The target is a DUF1874 domain-containing protein from Bacilli.

Target sequence: MEVALLNSLVLTSPGCYKADKITIQEVHDVLRCYGWRYKSFIGHRSTALFMQALLGIRVDHNRKIFRHMRYQKAICFKLYDRFPEWKVLTERDLANANYQFYLLTRLD

Starting antibody Fv, with heavy (HC) and light (LC) chains each numbered sequentially: VH: EVQLQESGPGLAKPSQTLSLTCSVTGSSLFFDLWNWIRKFPGNKLEYMGYINVLDYKYYNPSLKSQISITRDTSKNHYYLQLNSVTTEDTATYYCARSDPEYFGIDVWGTGTTVTVSS VL: DIVLTQSPASLPVSLGQRATISCRASKSVYVASDSDLHWYQQKPGQPPKPLIYLASNLASGVPARFSGSGSGTDFTLNIHPVEEEDAATYYCQHDFYESRTFGGGTKLEIK

Computed backbone of the complex, before any changes:
């Protein structure tokens, strides 16, 4: 079962979930435990590239619908700053961005 | 239309620190990856590391205690520093750009040869 | 680390024939729904040039006689028909979070 990459801390269906704040190192540790098997569900190219630059792993963008399976791990990239789709992001925007990674696990 | 050119000392002595510069000209994408690779006598290639716009760095584990990759945005330069070199560090050194979406190297510099000898 | 083993080390081939170069990875290089394996061509006195990215996609300006195939651990570069300008050394390379390595190279010689 692949680890999902998500661009927000969002539930795709009702259920029981566990959400933990995690560091970039803990993102790497989770991915390593799962054999580096992951799939991106990040829809915006700029968000995917930003996450990629932070993590040092390839992050694709796509608009496929994510269905959170029981016990599946999802790494959620929560960007608290809002960047309009028309804005060209700069190095300064990214250096000052307020973000957090979460590990979201579906329990049921 | 990105062009890369390496420069360095040509000759270094064992135990010295090797310092190389990659000069970048032309258009670049904000999220490009900037790599260092070397080619040994005998035509073996070794991937050394990269740096990105957020100063995220990857280093080859075999080099981690010796290597430093840095950048100077004002000069559009990227630097390789290799500490405590030996004759085994004699190689042609390349800087190279990777496309951020597939990570493959799409532009290589011309290379600079460094000989480490007494 | 993931070791890439290229074969053969030296490949003599006649003009117009097919050249087949193998790259085998010690572990799967399948990442994010793609095989993160790339091919480069290096002619004498020149820096390497990109040929193939993500196993099978031709780099810009690469002739259609080059093709890449494979997934996971076993990869192939094919050149058909071989032309004089194809005399070069060919390298496979992967990039994976814990390992970024090159294959040992295959020298293609025209007979």
């Amino acid at each position: 079962m692949e680890v999902a990459l998500l661009n927000s801390l969002v539930l795709t269906s009702p259920g029981c979930y566990k959400a933990d704040k995690i560091t970039i190192q803990e993102v790497h540790d989770v991915l390593r435990c799962y054999g580096w098997r992951y799939k991106s569900f990040i829809g915006h190219r700029s968000t995917a590239l930003f996450m990629q630059a932070l993590l040092g792993i390839r992050v694709d963008h796509n608009r496929k619908i994510f269905r959170h399976m029981r016990y599946q791990k999802a790494i959620c990239f929560k960007l608290y700053d809002r960047f309009p789709e028309w804005k060209v992001l700069t190095e300064r925007d990214l250096a000052n961005a307020n973000y957090q990674f979460y590990l979201l696990t579906r329990l049921d | 239309e990105v062009q890369l050119q390496e420069s360095g000392p040509g000759l270094a002595k064992p135990s010295q620190t090797l310092s190389l510069t990659c000069s970048v000209t032309g258009s670049s994408l904000f999220f490009d990856l900037w790599n260092w690779i070397r080619k040994f006598p005998g035509n073996k290639l070794e991937y050394m590391g990269y740096i990105n716009v957020l100063d995220y760095k990857y280093y080859n584990p075999s080099l981690k205690s010796q290597i430093s990759i840095t950048r100077d945005t004002s000069k559009n330069h990227y630097y390789l520093q290799l500490n405590s070199v030996t004759t085994e560090d004699t190689a042609t050194y390349y800087c190279a750009r990777s496309d951020p979406e597939y990570f493959g190297i799409d532009v290589w510099g011309t290379g600079t040869t460094v000989t480490v000898s007494s | 680390d993931i070791v890439l083993t290229q074969s053969p080390a030296s490949l003599p081939v006649s003009l117009g024939q097919r050249a087949t170069i193998s790259c085998r990875a010690s572990k799967s290089v399948y990442v994010a729904s793609d095989s993160d394996l790339h091919w480069y061509q290096q002619k004498p006195g020149q820096p390497p040039k990109p040929l193939i990215y993500l196993a099978s996609n031709l780099a810009s300006g690469v002739p259609a006689r080059f093709s890449g195939s494979g997934s996971g651990t076993d990869f192939t570069l094919n050149i058909h028909p071989v032309e004089e300008e194809d005399a070069a050394t060919y390298y496979c390379q992967h990039d994976f979070y814990e390992s970024r390595t090159f294959g040992g190279g295959t020298k293609l010689e025209i007979k």

All structures and outcomes described here are computational predictions of the binding interface, not measurements.

## Trial 1

Changing HC Phe30 to Asn, HC Phe103 to Ile and LC Phe96 to Tyr is predicted to impair binding severely. In the starting design, HC Phe30 rests against target Thr90, Glu91 and Leu94, and HC Phe103 against target Gln52, Ile57 and Arg58, while LC Phe96 has no lasting contact. The variant cannot be placed reliably. Losing two contacting rings is a plausible cause, but neither change is isolated.

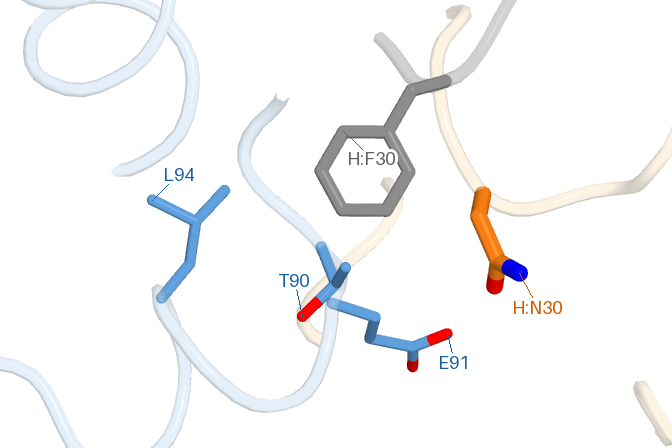
HC Phe30 to Asn, overlaid on the incumbent's pose, with the old side chain gray, the new one orange and target Thr90, Glu91 and Leu94 blue. Throughout, dashed lines are the polar contacts of just the one model drawn; the text counts only contacts that most of the models share.

## Trial 2

With HC Tyr102 to Ile, LC Asp34 to Tyr and LC Leu54 to Phe, predicted binding is much weaker. All three original residues border target Arg58: LC Asp34 forms a salt bridge to it, and the others graze it. No dependable binding mode emerges, which suggests that the arginine's surroundings are sensitive to charge or shape.

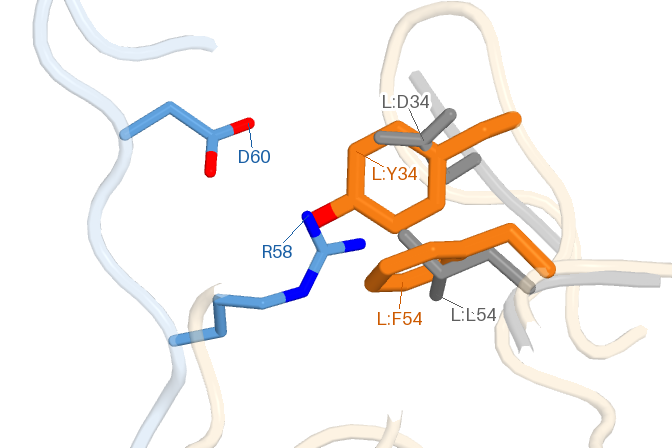
LC Asp34 to Tyr and LC Leu54 to Phe, overlaid on the incumbent's pose, near target Arg58 and Asp60.

## Trial 3

HC Phe31 to Leu is strongly disfavored by the calculation. This CDR-H1 ring lies on a hydrophobic patch of target Leu49, Phe50, Ala53 and Leu94, and without it the antibody's placement becomes uncertain. Leucine is also nonpolar, so the ring's size and flat face probably matter.

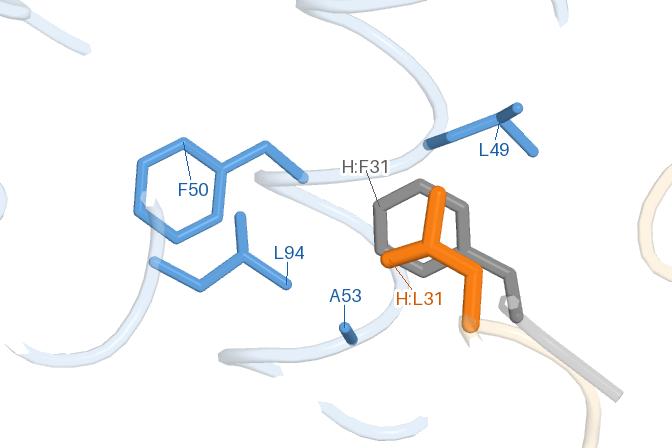
HC Phe31 to Leu beside target Leu49, Phe50, Ala53 and Leu94.

## Trial 4

On changing HC Phe30 to Gly, HC Leu54 to Phe and LC Phe96 to Trp, the modelled interface deteriorates. Glycine gives up the packing on target Thr90, Glu91 and Leu94. HC Phe54 meets the same hydrophobic residues as the leucine, and LC Trp96 remains unengaged. The missing HC Phe30 ring may outweigh the packing that other residues gain, although the combination leaves this unproven.

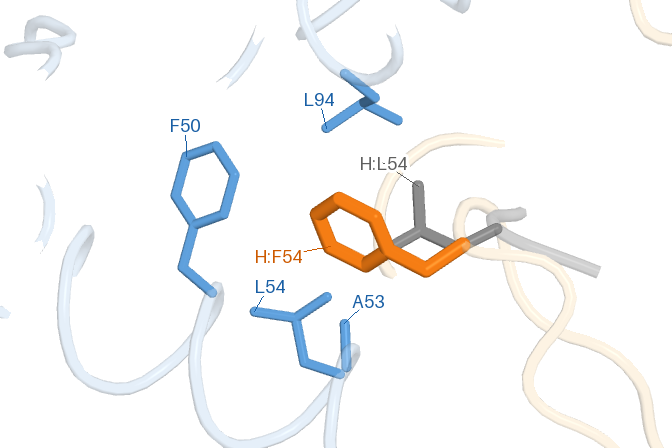
HC Leu54 to Phe among target Phe50, Ala53, Leu54 and Leu94.

## Trial 5

LC Asp36 to Ala is predicted to improve binding and is carried forward. In CDR-L1, a salt bridge to target Arg58 gives way to packing on the same residue, and the antibody shifts. HC Asn52 moves its hydrogen bond from the backbone of target Ala53 to that of target Leu54, HC Leu54 reaches target Tyr99, and HC Tyr56 reaches target Ile24. With LC Asp34 already serving the arginine, this additional carboxylate may be worth less than the room freed by removing it.

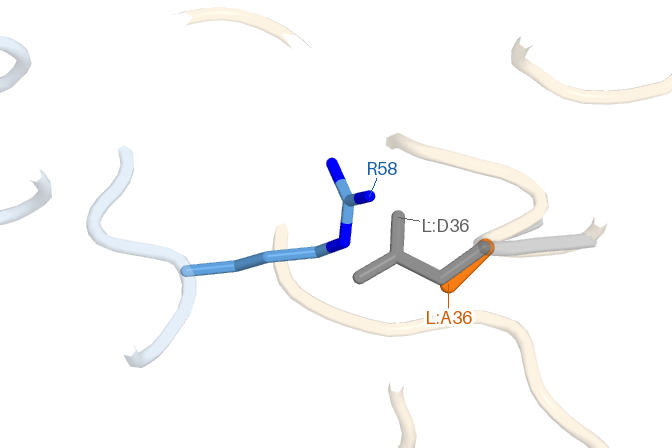
LC Asp36 to Ala at target Arg58, with the previous binder overlaid on the new pose.

## Trial 6

Together, HC Tyr56 to Asn, HC Tyr102 to Lys and LC Tyr97 to Arg are predicted to diminish binding sharply. In the incumbent, HC Tyr56 covers target Ile24, Gln25 and His28, LC Tyr97 lies against target Trp36 and Tyr38, and the HC Tyr102 backbone hydrogen-bonds to target Arg58. The variant has no trustworthy pose. Both the lost aromatic surface and the added positive charge near an arginine-rich site could contribute.

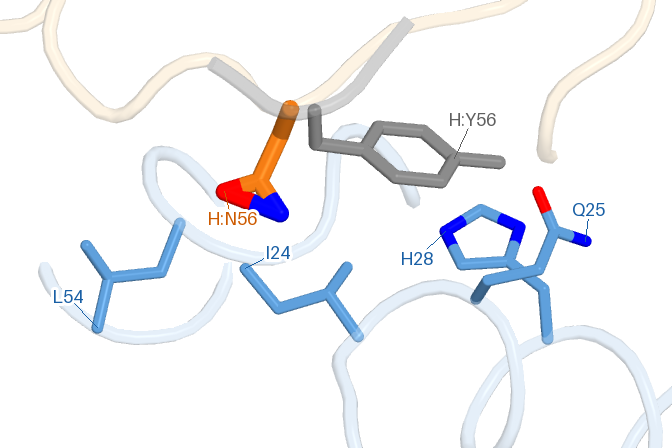
HC Tyr56 to Asn, overlaid on the incumbent's pose, near target Ile24, Gln25, His28 and Leu54.

## Trial 7

HC Asn52 to Thr leaves predicted binding about the same and is not retained. In CDR-H2, asparagine hydrogen-bonds to the backbone of target Leu54, whereas threonine only brushes target Ala53. Two hydrogen bonds to target His28 also disappear. New packing of HC Val53 on target Leu54 may offset these losses.

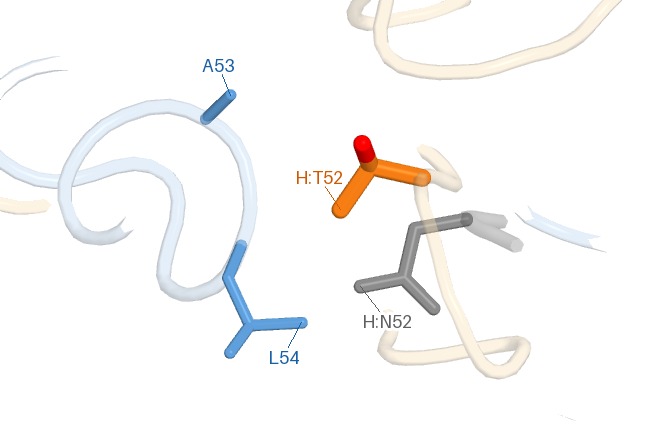
HC Asn52 to Thr beside target Ala53 and Leu54.

## Trial 8

The combination of HC Leu54 to Ser, HC Tyr56 to Phe and LC Tyr97 to Phe is neither favored nor disfavored by the calculation, so the incumbent stays. Serine loosens contact with target Ile24, Leu54 and Tyr99, while both phenylalanines keep the packing partners of the tyrosines. The two hydroxyls and the bulk at HC position 54 therefore appear dispensable.

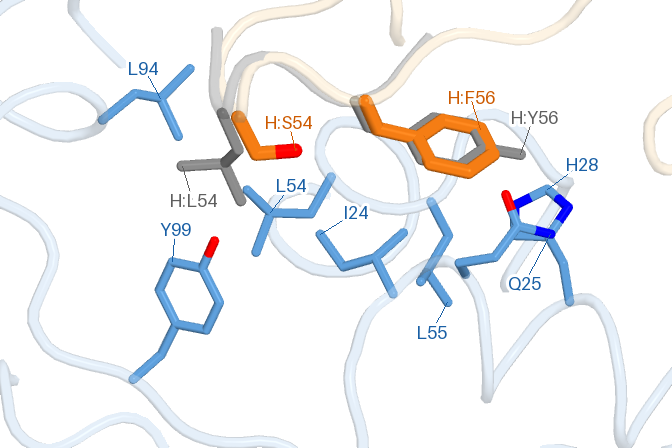
HC Tyr56 to Phe and HC Leu54 to Ser near target Ile24, Gln25, His28, Leu54 and Tyr99.

## Trial 9

After LC Ala32 to Gln, predicted binding is essentially unchanged, and alanine is kept. The longer CDR-L1 side chain preserves contact with target Arg58 and Asp60 and reaches target Tyr38, hydrogen-bonding to its backbone. The LC Ser33 backbone also gains a bond to target Asp60. The contacts do not explain why these additions bring no benefit.

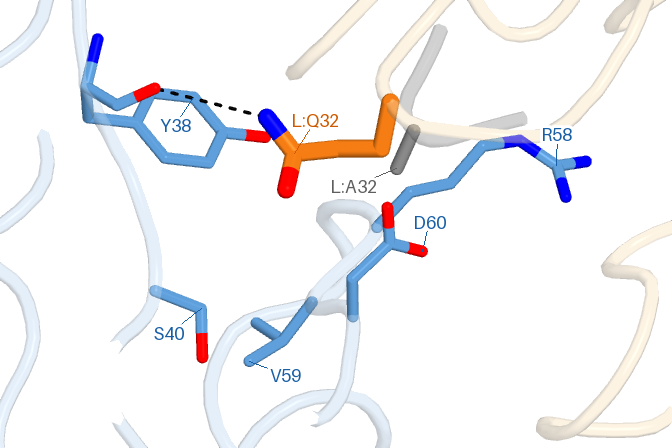
LC Ala32 to Gln among target Tyr38, Ser40, Arg58, Val59 and Asp60.

## Trial 10

HC Leu29 to Arg is predicted to boost binding and joins the incumbent. The leucine in CDR-H1 only skims target Glu91, and the arginine has no persistent target contact, so the effect seems indirect. HC Phe31 and HC Pro100 now pack against target Trp86, and HC Glu101 gains a salt bridge to target Lys87, consistent with the heavy-chain loops settling closer to this target loop.

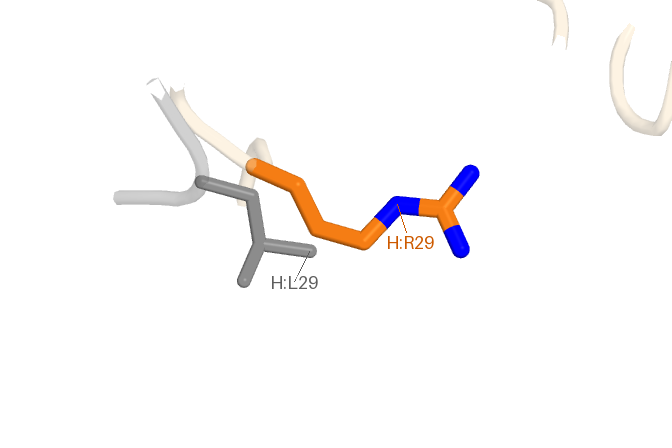
HC Leu29 to Arg, with no target residue near enough to be drawn.

## Trial 11

LC Ala32 to Gln, now in the presence of HC Arg29, makes predicted binding weaker. The hydrogen bonds seen in trial 9 return, but HC Pro100 leaves target Trp86 and HC Glu101 loses target Lys87. A local gain on the light chain apparently comes at the expense of the recently acquired heavy-chain contacts.

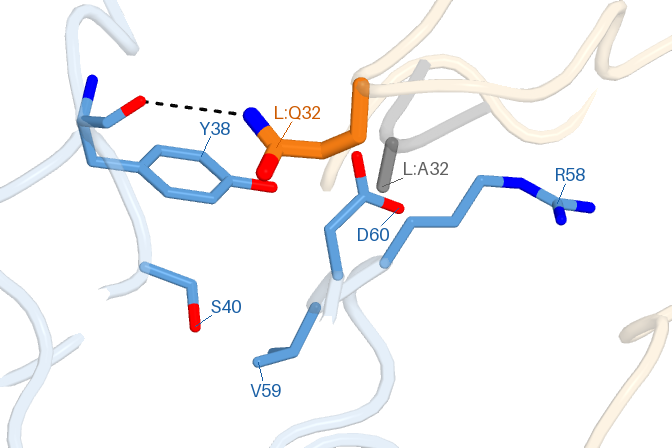
LC Ala32 to Gln beside target Tyr38, Ser40, Arg58, Val59 and Asp60.

## Trial 12

With HC Asn52 to Thr, HC Leu54 to Gly and HC Pro100 to Val, the modelled interface improves, and all three are adopted. Unlike in trial 7, threonine keeps the hydrogen bond to the target Leu54 backbone and also packs on that residue. Glycine makes little contact but may let CDR-H2 approach more closely, as HC Val53 gains target Ala53 and Leu54. HC Val100 retains the backbone bond to target Gln52. Contacts with target Trp86 and Lys87 are lost here too, so such losses are evidently not decisive alone.

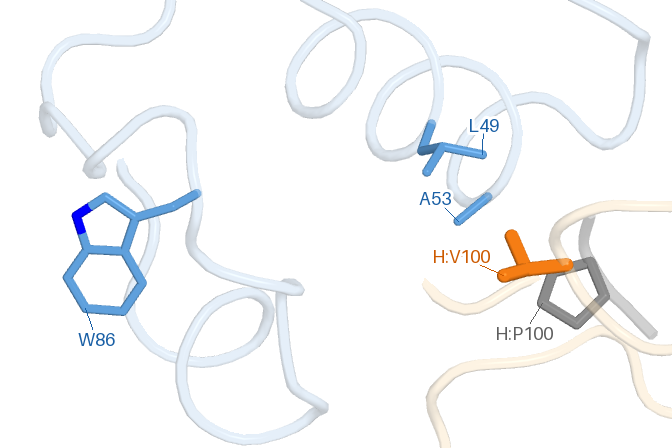
HC Pro100 to Val near target Leu49, Ala53 and Trp86.

## Trial 13

HC Asp32 to Gly, HC Tyr56 to Phe and LC Ala32 to Gln are jointly favored by the calculation, giving a new incumbent. Glycine replaces an unengaged acid and forms a backbone hydrogen bond to target Glu91. HC Phe56 stays on target Ile24 and His28 but lacks the tyrosine's bond to target Arg32. LC Gln32 packs against target Tyr38, Arg58 and Asp60 and bonds to the backbone of the last. Removing negative charge near target Glu91 may help, but the credit cannot be assigned to one change.

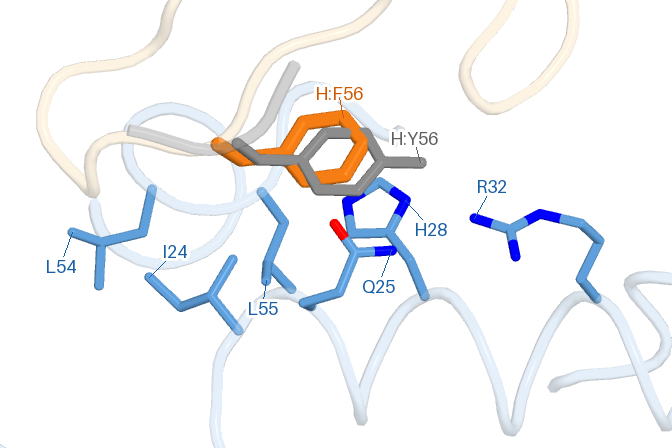
HC Tyr56 to Phe near target Ile24, Gln25, His28 and Arg32.

## Trial 14

Changing HC Phe103 to Gln, LC Gln32 to His and LC Tyr97 to Trp is predicted to impair binding. The CDR-H3 ring spans target Gln52, Gly56, Ile57 and Arg58, of which glutamine keeps only the arginine. LC positions 32 and 33 both lose their hydrogen bonds to target Asp60, while LC Trp97 still meets target Trp36 and Tyr38. Either the reduced packing or the broken polar network could be responsible.

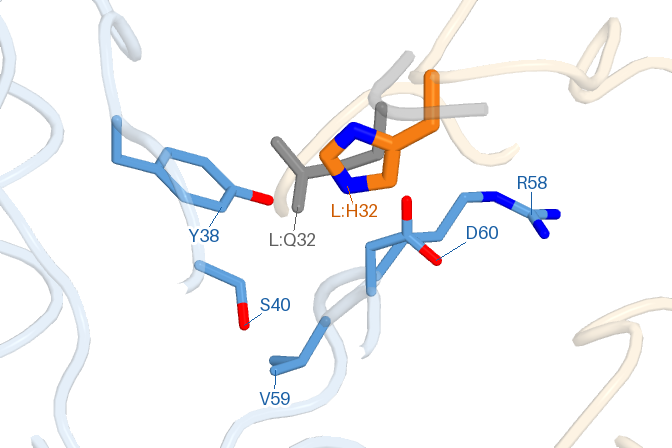
LC Gln32 to His among target Tyr38, Ser40, Arg58, Val59 and Asp60.

## Trial 15

For HC Phe31 to Leu, HC Gly32 to Glu and HC Phe56 to Asn, predicted binding is weaker. Leucine finds hydrophobic partners in this background but misses target Trp86. Glutamate replaces the backbone bond to target Glu91 with a close approach of like charges, a likely penalty. Asparagine keeps the ring's packing partners and adds hydrogen bonds to target His28 and the target Leu55 backbone, without rescuing the combination.

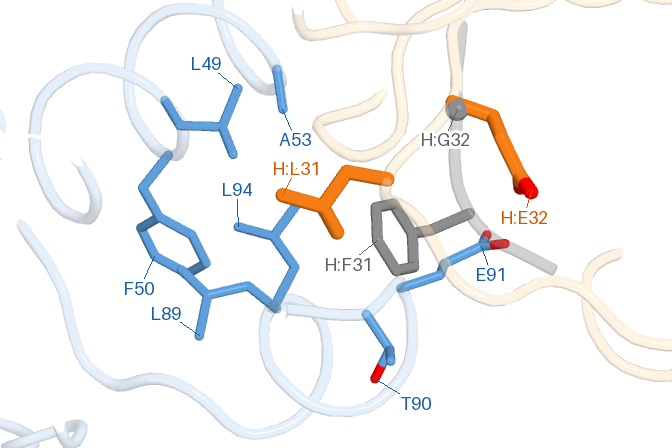
HC Phe31 to Leu and HC Gly32 to Glu near target Phe50, Ala53, Leu89, Thr90, Glu91 and Leu94.

## Trial 16

HC Gly32 to Lys, HC Glu101 to Tyr and LC Asp95 to Gln are collectively disfavored by the calculation. Two salt bridges vanish: HC Glu101 with target Arg45, and LC Asp95 with target Arg58. Tyrosine preserves the packing on target Leu49 and the backbone bond to target Gln52, but cannot replace the charge. Lysine, though complementary to target Glu91, merely grazes it, and the backbone bond there is lost. These missing polar interactions probably account for the decline.

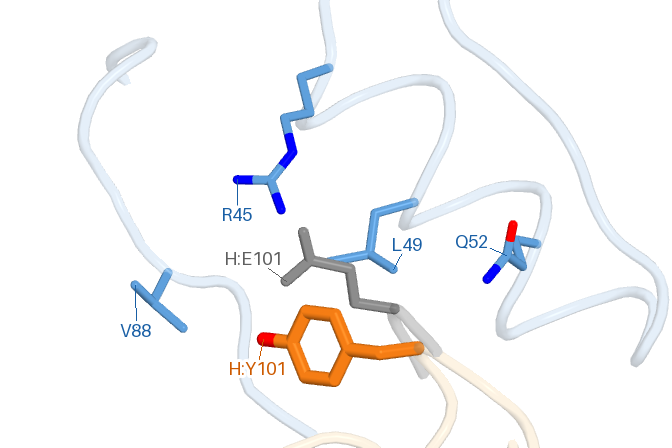
HC Glu101 to Tyr beside target Arg45, Leu49, Gln52 and Val88.

## Trial 17

Upon changing HC Thr52 to Gln, HC Val53 to Ile and LC Glu98 to Ile, the modelled interface deteriorates greatly. Glutamine reproduces the threonine's contacts, but the bulkier HC Ile53 loses target Ala53, Leu54 and Ala95. In CDR-L3, isoleucine can form neither the glutamate's salt bridge to target Arg32 nor its hydrogen bond to target His28. LC Gln32 also releases target Asp60. Poorer fit and lost charge pairing may act together.

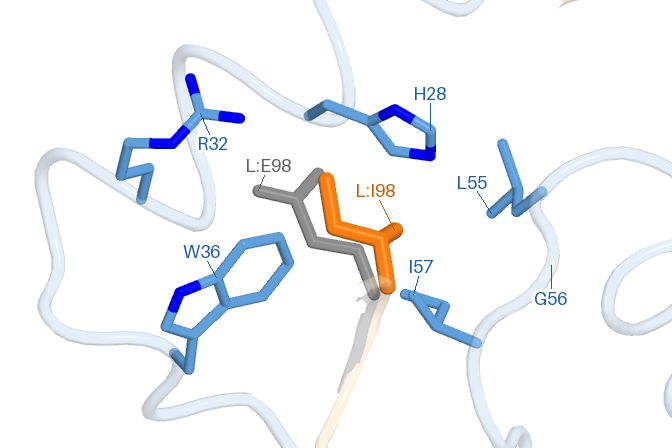
LC Glu98 to Ile near target His28, Arg32 and Trp36.

## Final design and target preferences

The best design is the incumbent from trial 13, with a confidently modelled interface and much stronger predicted binding than the start. On the HC it carries Leu29 to Arg, Asp32 to Gly, Asn52 to Thr, Leu54 to Gly, Tyr56 to Phe and Pro100 to Val. On the LC it carries Ala32 to Gln and Asp36 to Ala.

Final sequence: VH: EVQLQESGPGLAKPSQTLSLTCSVTGSSRFFGLWNWIRKFPGNKLEYMGYITVGDFKYYNPSLKSQISITRDTSKNHYYLQLNSVTTEDTATYYCARSDVEYFGIDVWGTGTTVTVSS VL: DIVLTQSPASLPVSLGQRATISCRASKSVYVQSDSALHWYQQKPGQPPKPLIYLASNLASGVPARFSGSGSGTDFTLNIHPVEEEDAATYYCQHDFYESRTFGGGTKLEIK

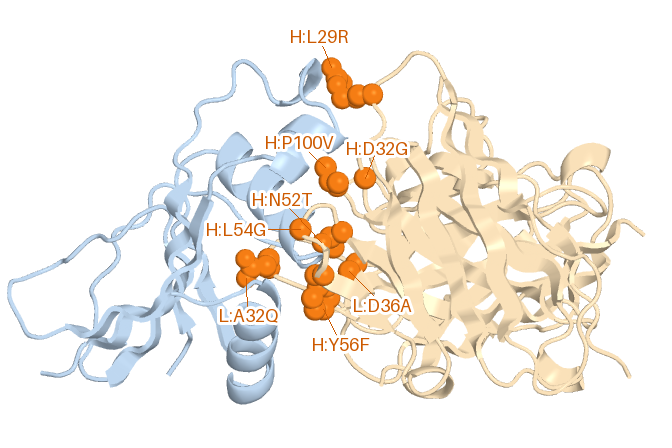
The final complex, with the target pale blue, the binder pale orange and side chains that differ from the start as orange spheres.

The predictions favor aromatic rings at four sites: HC Phe31 on target Trp86, Leu89 and Leu94; HC Phe56 on target Ile24 and His28; HC Phe103 across target Gln52 and Gly56 through Arg58; and LC Tyr97 on target Trp36 and Tyr38. Either Phe or Tyr appears acceptable at HC 56 and LC 97. Acids are favored opposite the target's arginines, with HC Glu101 at Arg45, LC Glu98 at Arg32, and LC Asp34 and Asp95 at Arg58, although LC 36 does better as alanine.

Compact residues seem to suit HC 32 and HC 52 to 54, near the target helices bearing Glu91 and Leu54. The CDR-H3 backbone bonds to target Gln52 and Arg58, and polar LC 32 and 33 engage target Asp60. Arginine is preferred to leucine at HC 29, probably for an indirect reason.

The calculations argue against shrinking the contacting rings, neutralizing the paired acids, enlarging HC Val53 or placing a charged side chain at HC 32. Most of these preferences are inferred from combined changes, and both HC Thr52 and LC Gln32 show that a residue's predicted contacts can depend on the sequence around it.